Scientist: The target is a cyclic nucleotide-binding domain-containing protein from Pseudonocardiales: MSSPPAPGLYCVFRRREVVIPAGDQLPYVDEDWADALVVVASGEVDLCCSRGGSRRFGPGSLLFFVGLGLVALRNPGLGPTVLVAHSRS

The starting nanobody, numbered sequentially along its chain, is: QVQLVETGGGLVQPGGSLRLSCTASGFTFSSRSMTWYRQAPGKQRELVAVIGRSGKSTNYTDSVRGRFTISRDNTKNMVYLQMNSLKPEDTAVYYCNVIGKNSWGQGTQVTVSS

Predicted complex (target, then binder):
Amino acid sequence: MSSPPAPGLYCVFRRREVVIPAGDQLPYVDEDWADALVVVASGEVDLCCSRGGSRRFGPGSLLFFVGLGLVALRNPGLGPTVLVAHSRS
Amino acid sequence: QVQLVETGGGLVQPGGSLRLSCTASGFTFSSRSMTWYRQAPGKQRELVAVIGRSGKSTNYTDSVRGRFTISRDNTKNMVYLQMNSLKPEDTAVYYCNVIGKNSWGQGTQVTVSS
């Protein structure tokens, strides 16, 4: 059950954790990460682009994925990668 | 329980087309992104395509981009994979899945051979 917030009276944010097991990857679509600020909480993540190439980010990185042309989020490491996403919806 | 049933596979000649279907149940289908994977004998299962929950965002692995189209019908809890210009390299068992779940159906065999 949710109560409807009055317009302009609340900031409502969702927090979720996304775990990518060691050596694994997560398929990417912009829709899954819309309006999300993403923190790499532990491990490393490679942002894999559709035009080739990837860029690696470690713990503490603050990322916004939408619009970068990503096709996958890859864990290059030997332990789990934990991403924490903060979004308004 | 998440249940996924893949259908539509078969034997087809190179250059042919097939349309795969996946019926999904046991979760709120319209709130989840869906995927197709494939697995050839002796190889690891690989991502083929992904579609966002509204059907508007998609991505494909390079080897199928331009030939395959993923789509979904949230009123029927179905996801589809239209496969055109099929090549022998596309021969595999195809599986649909829900992002974030480790539940797999039986898959559907696609064989591309002359």

All structures and binding effects here are computed, with no experimental confirmation.

What does I to N at binder position 99 do?

Colleague: In CDR3, I99 only grazes target L26, P27 and D32. The mutation is predicted to improve binding and is kept. N99 rests against P27 and hydrogen-bonds to its backbone, so an amide probably makes better use of this spot than a hydrocarbon.

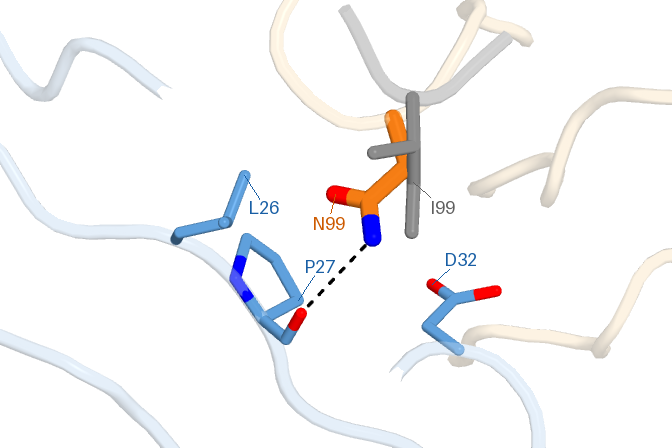
I to N at position 99, with the old side chain gray, the new one orange, and target L26, P27 and D32 blue. These views use one predicted model apiece and draw its polar contacts as dashes; the text follows the consensus of the predictions, so the two can differ.

Scientist: And S to H at position 57?

Colleague: S57, in CDR2, lies against target E31. This design underperforms the incumbent badly in silico. Histidine keeps that contact, so the contacts don't explain the drop.

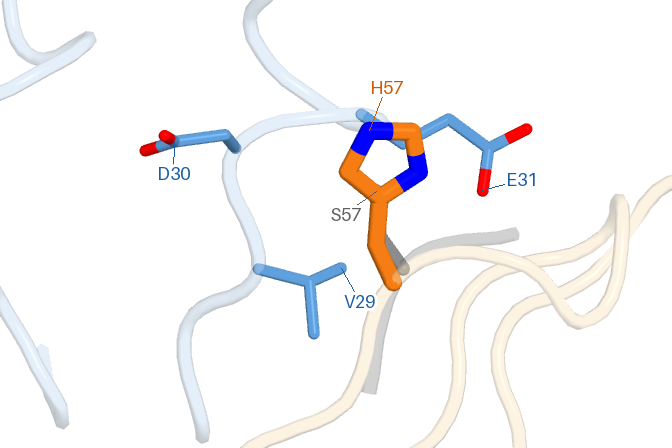
S to H at position 57, with target V29, D30 and E31.

Scientist: What about N to K at position 59?

Colleague: N59 of CDR2 hydrogen-bonds to the target backbone at Y28 and L70 and leans on V71. Lysine is predicted to impair binding severely. No reliable binding arrangement emerges, perhaps because the site cannot fit a long side chain.

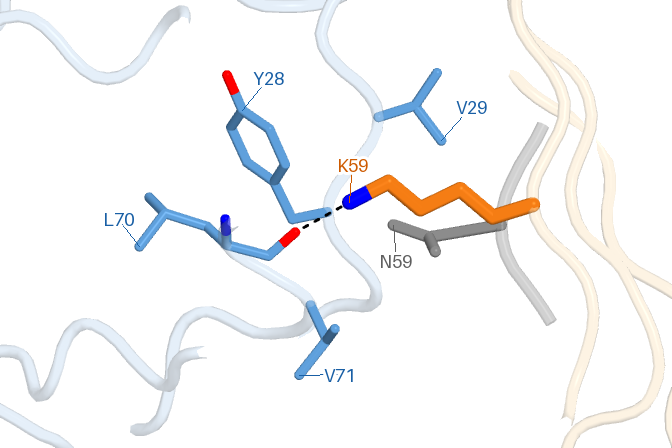
N to K at position 59, with target Y28, V29, L70 and V71.

Scientist: How does S to T at position 33 fare?

Colleague: S33, in CDR1, hydrogen-bonds to target D32. Threonine is expected to enhance affinity and joins N99 in the incumbent. The same bond persists, leaving the gain unexplained, though the added methyl may steady the hydroxyl.

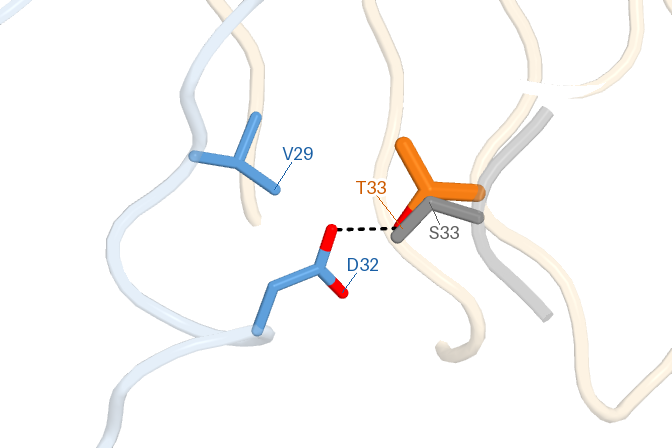
S to T at position 33, with target V29 and D32.

Scientist: And S to D at position 31?

Colleague: S31 of CDR1 has no lasting contact with the target. The mutation is predicted to be very damaging. Aspartate makes none either, so any explanation is tentative, but longer-range repulsion from the target's acidic D30, E31 and D32 is possible.

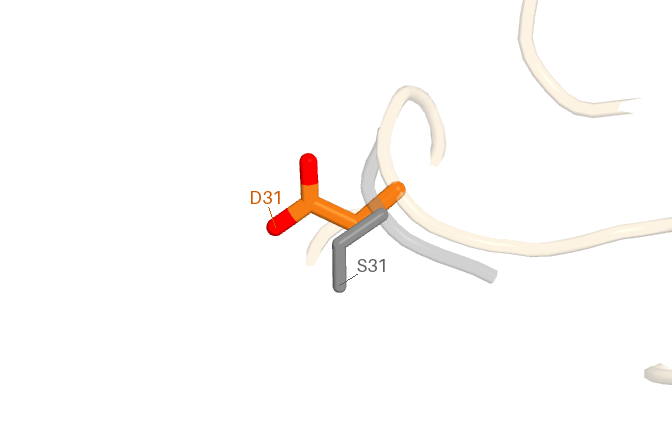
S to D at position 31, with no target residue near enough to draw.

Scientist: What happens with V to W at position 50?

Colleague: The binder's V50, in CDR2, nestles against target P27 and V29. Tryptophan is predicted to diminish binding sharply. The complex becomes uncertain, which suggests that this hydrophobic patch lacks room for an indole ring.

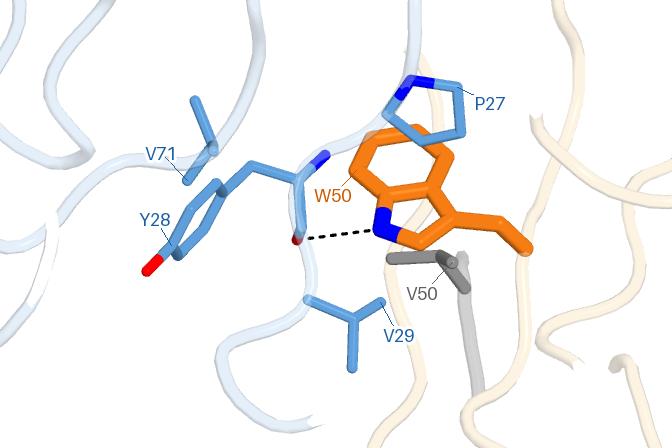
V to W at position 50, with target P27, Y28, V29 and V71.

Scientist: And R to N at position 53?

Colleague: R53 in CDR2 forms salt bridges with target E31 and D32, and also meets E31 through packing and a backbone hydrogen bond. The mutation is expected to reduce affinity. N53 merely brushes E31, and although binder S57 gains contact with target V29, the lost charge pairing probably matters more.

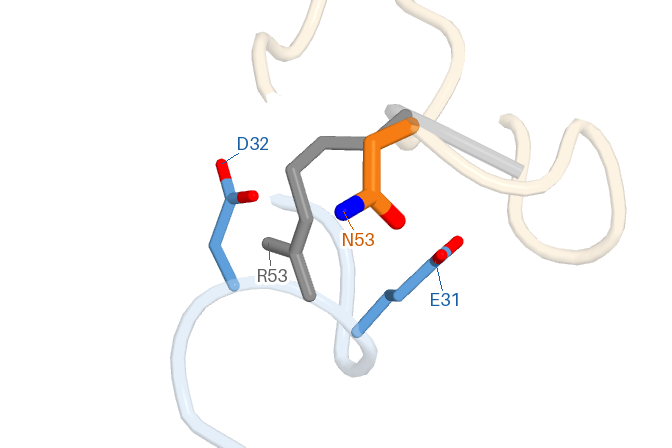
R to N at position 53, with target E31 and D32.

Scientist: What about N to S at position 59?

Colleague: The incumbent's N59 still bonds to the backbone of target Y28 and L70 and touches V71. Serine is predicted to boost binding greatly and is carried forward with T33 and N99. It keeps the Y28 bond and V71 contact but releases L70. Binder L47 now reaches V71, and binder S57 hydrogen-bonds to the backbone of target D30 and E31. Meanwhile, binder R53 loses its salt bridge to E31, and N99 its bond to target P27. The smaller residue may let the whole interface settle more favorably.

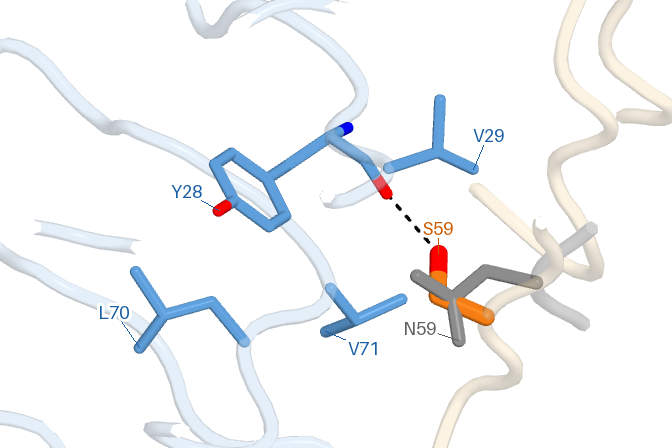
N to S at position 59, with target Y28, V29, L70 and V71.

Scientist: How does V to E at position 50 compare?

Colleague: Binder V50 now sits against target P27, Y28 and V29. In silico, the design underperforms by a wide margin. It has no dependable placement, plausibly because burying a charge on this nonpolar patch is costly.

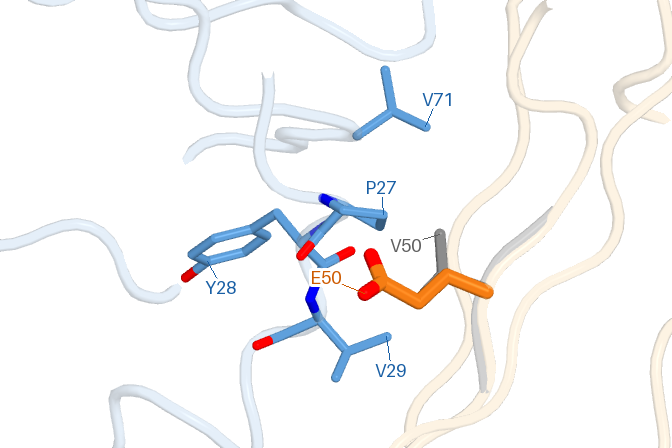
V to E at position 50, overlaid on the earlier design's pose, with target P27, Y28, V29 and V71.

Scientist: And I to R at position 51?

Colleague: I51 of CDR2 only skims target V29. Arginine is predicted to impair binding heavily. It too hardly reaches V29, while binder R53 regains its salt bridge to target E31. These contacts don't account for the loss; the isoleucine may support the nanobody's own fold.

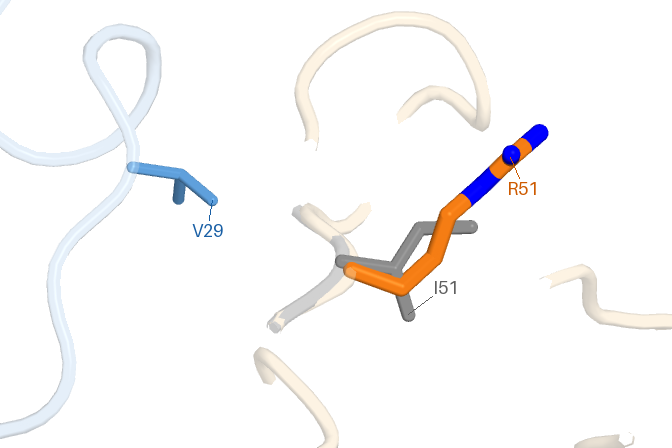
I to R at position 51, with target V29.

Scientist: What does T to D at position 33 do?

Colleague: Binder T33 hydrogen-bonds to target D32. Aspartate is expected to reduce affinity steeply. The binder's placement is unresolved, and a likely cause is that a carboxylate repels D32 where serine or threonine could donate a hydrogen bond.

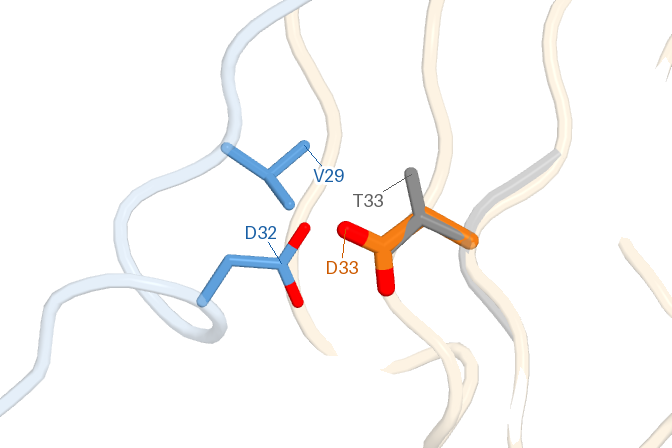
T to D at position 33, overlaid on the earlier design's pose, with target V29 and D32.

Scientist: And S to R at position 54?

Colleague: S54 in CDR2 hydrogen-bonds to target E31 through both backbone and side chain. This mutation is predicted to be highly damaging. R54 keeps the backbone bond and lies against E31, and both it and binder R53 form salt bridges there. That looks favorable and leaves the result unexplained, unless the small hydroxyl's bond is worth more than added charge pairing.

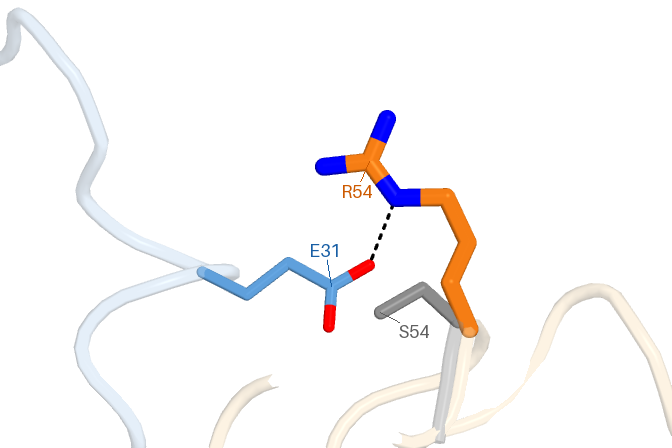
S to R at position 54, with target E31.

Scientist: What about S to L at position 59?

Colleague: Binder S59 bonds to the backbone of target Y28 and contacts V71. Leucine is predicted to diminish binding drastically. No trustworthy complex emerges. Like lysine, it is probably too bulky, and its side chain cannot hydrogen-bond.

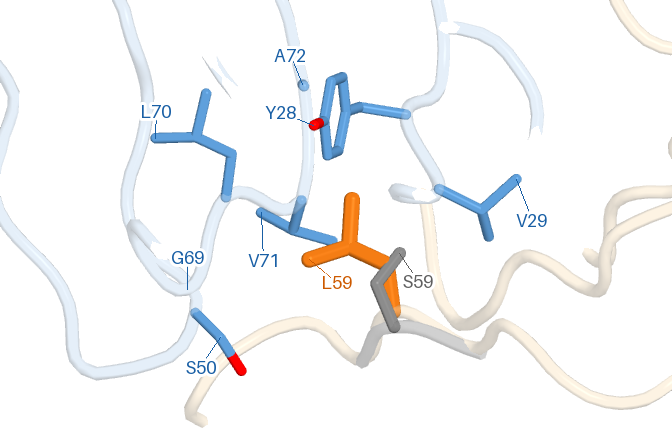
S to L at position 59, overlaid on the earlier design's pose, with target residues including Y28, L70 and V71.

Scientist: How does G to H at position 52 fare?

Colleague: The binder's G52, in CDR2, lightly touches target V29 and E31. The design greatly underperforms the incumbent in silico. Its binding geometry is uncertain, perhaps because there is little space here for a side chain.

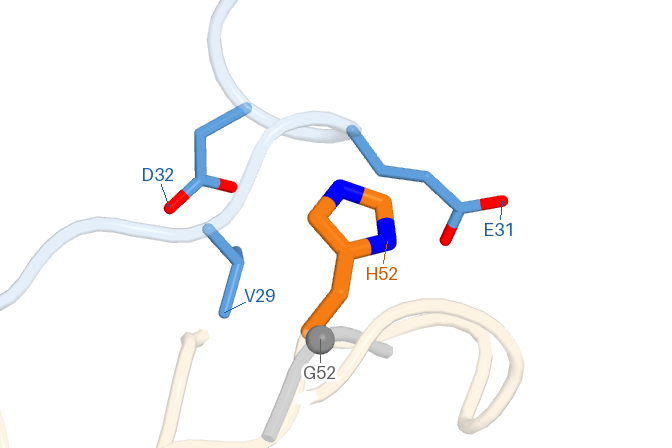
G to H at position 52, with target V29, E31 and D32.

Scientist: And G to E at position 52?

Colleague: It replaces the same glycine beside target V29 and E31, and is predicted to impair binding severely. The nanobody adopts a different pose, with E52 near the like-charged target D24. As with histidine, the original arrangement may depend on glycine's size or backbone flexibility.

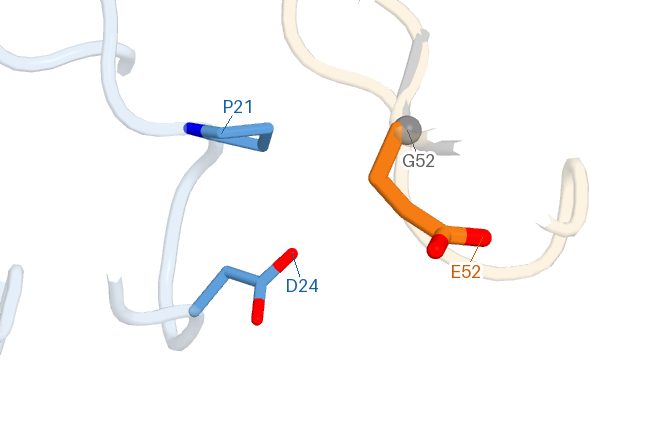
G to E at position 52, with the old binder overlaid on the new pose, beside target P21 and D24.

Scientist: What happens with S to R at position 57?

Colleague: Binder S57 hydrogen-bonds to the backbone of target D30 and E31 and rests on E31. Arginine is expected to reduce affinity greatly. It yields no convincing complex. Since histidine also fares poorly here, small size probably matters more than complementary charge.

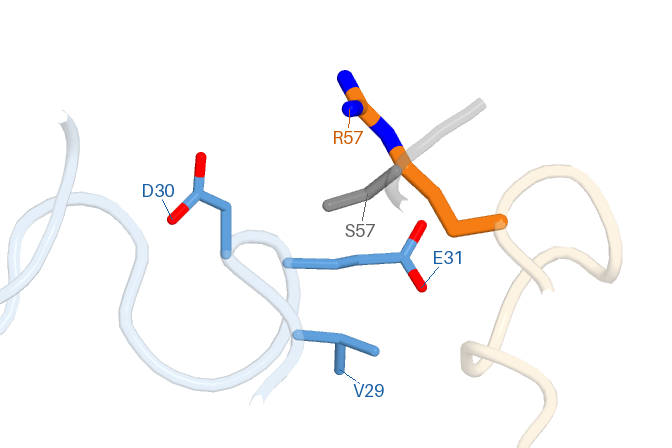
S to R at position 57, with target V29, D30 and E31.

Scientist: Which design is best overall?

Colleague: The one combining I to N at position 99, S to T at position 33 and N to S at position 59. It far outperforms the starting nanobody in silico, and its interface is predicted with confidence. Its sequence is: QVQLVETGGGLVQPGGSLRLSCTASGFTFSSRTMTWYRQAPGKQRELVAVIGRSGKSTSYTDSVRGRFTISRDNTKNMVYLQMNSLKPEDTAVYYCNVNGKNSWGQGTQVTVSS

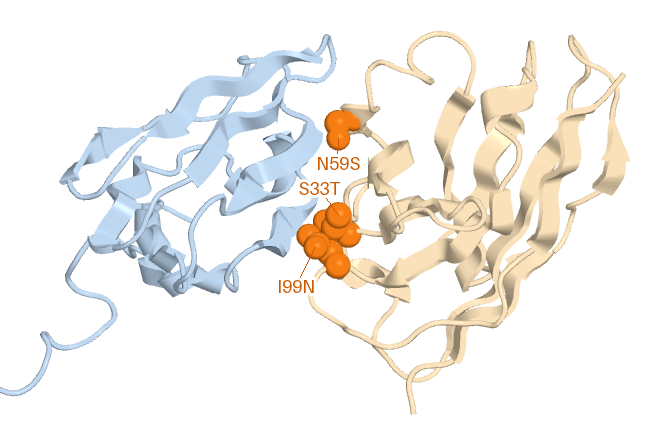
The final complex, with the target pale blue, the binder pale orange and the side chains that differ from the start as orange spheres.

Scientist: So what does this target want from a binder?

Colleague: The predictions favor an interface centered on CDR2. Facing the target's acidic helical turn, D30 to D32, they favor small hydroxyl side chains at binder positions 33, 54 and 57, with threonine preferred at 33, plus arginine at 53 for a salt bridge.

Over the target's P27 to V29 and V71, they favor a compact hydrophobic valine at binder position 50 and a small hydrogen-bonding serine at 59. Binder T35, L47 and N99 also cover P27. Framework Y60, D62 and R65 meet the target loop at S50 and R51, with R65 near a like charge, but no mutation tests their importance.

The predictions argue against acidic residues at binder positions 31, 33 and 50, bulky ones at 50, 54, 57 and 59, arginine at 51, and giving up glycine at 52. Even beside an acidic patch, a close fit appears to count for more than extra positive charge.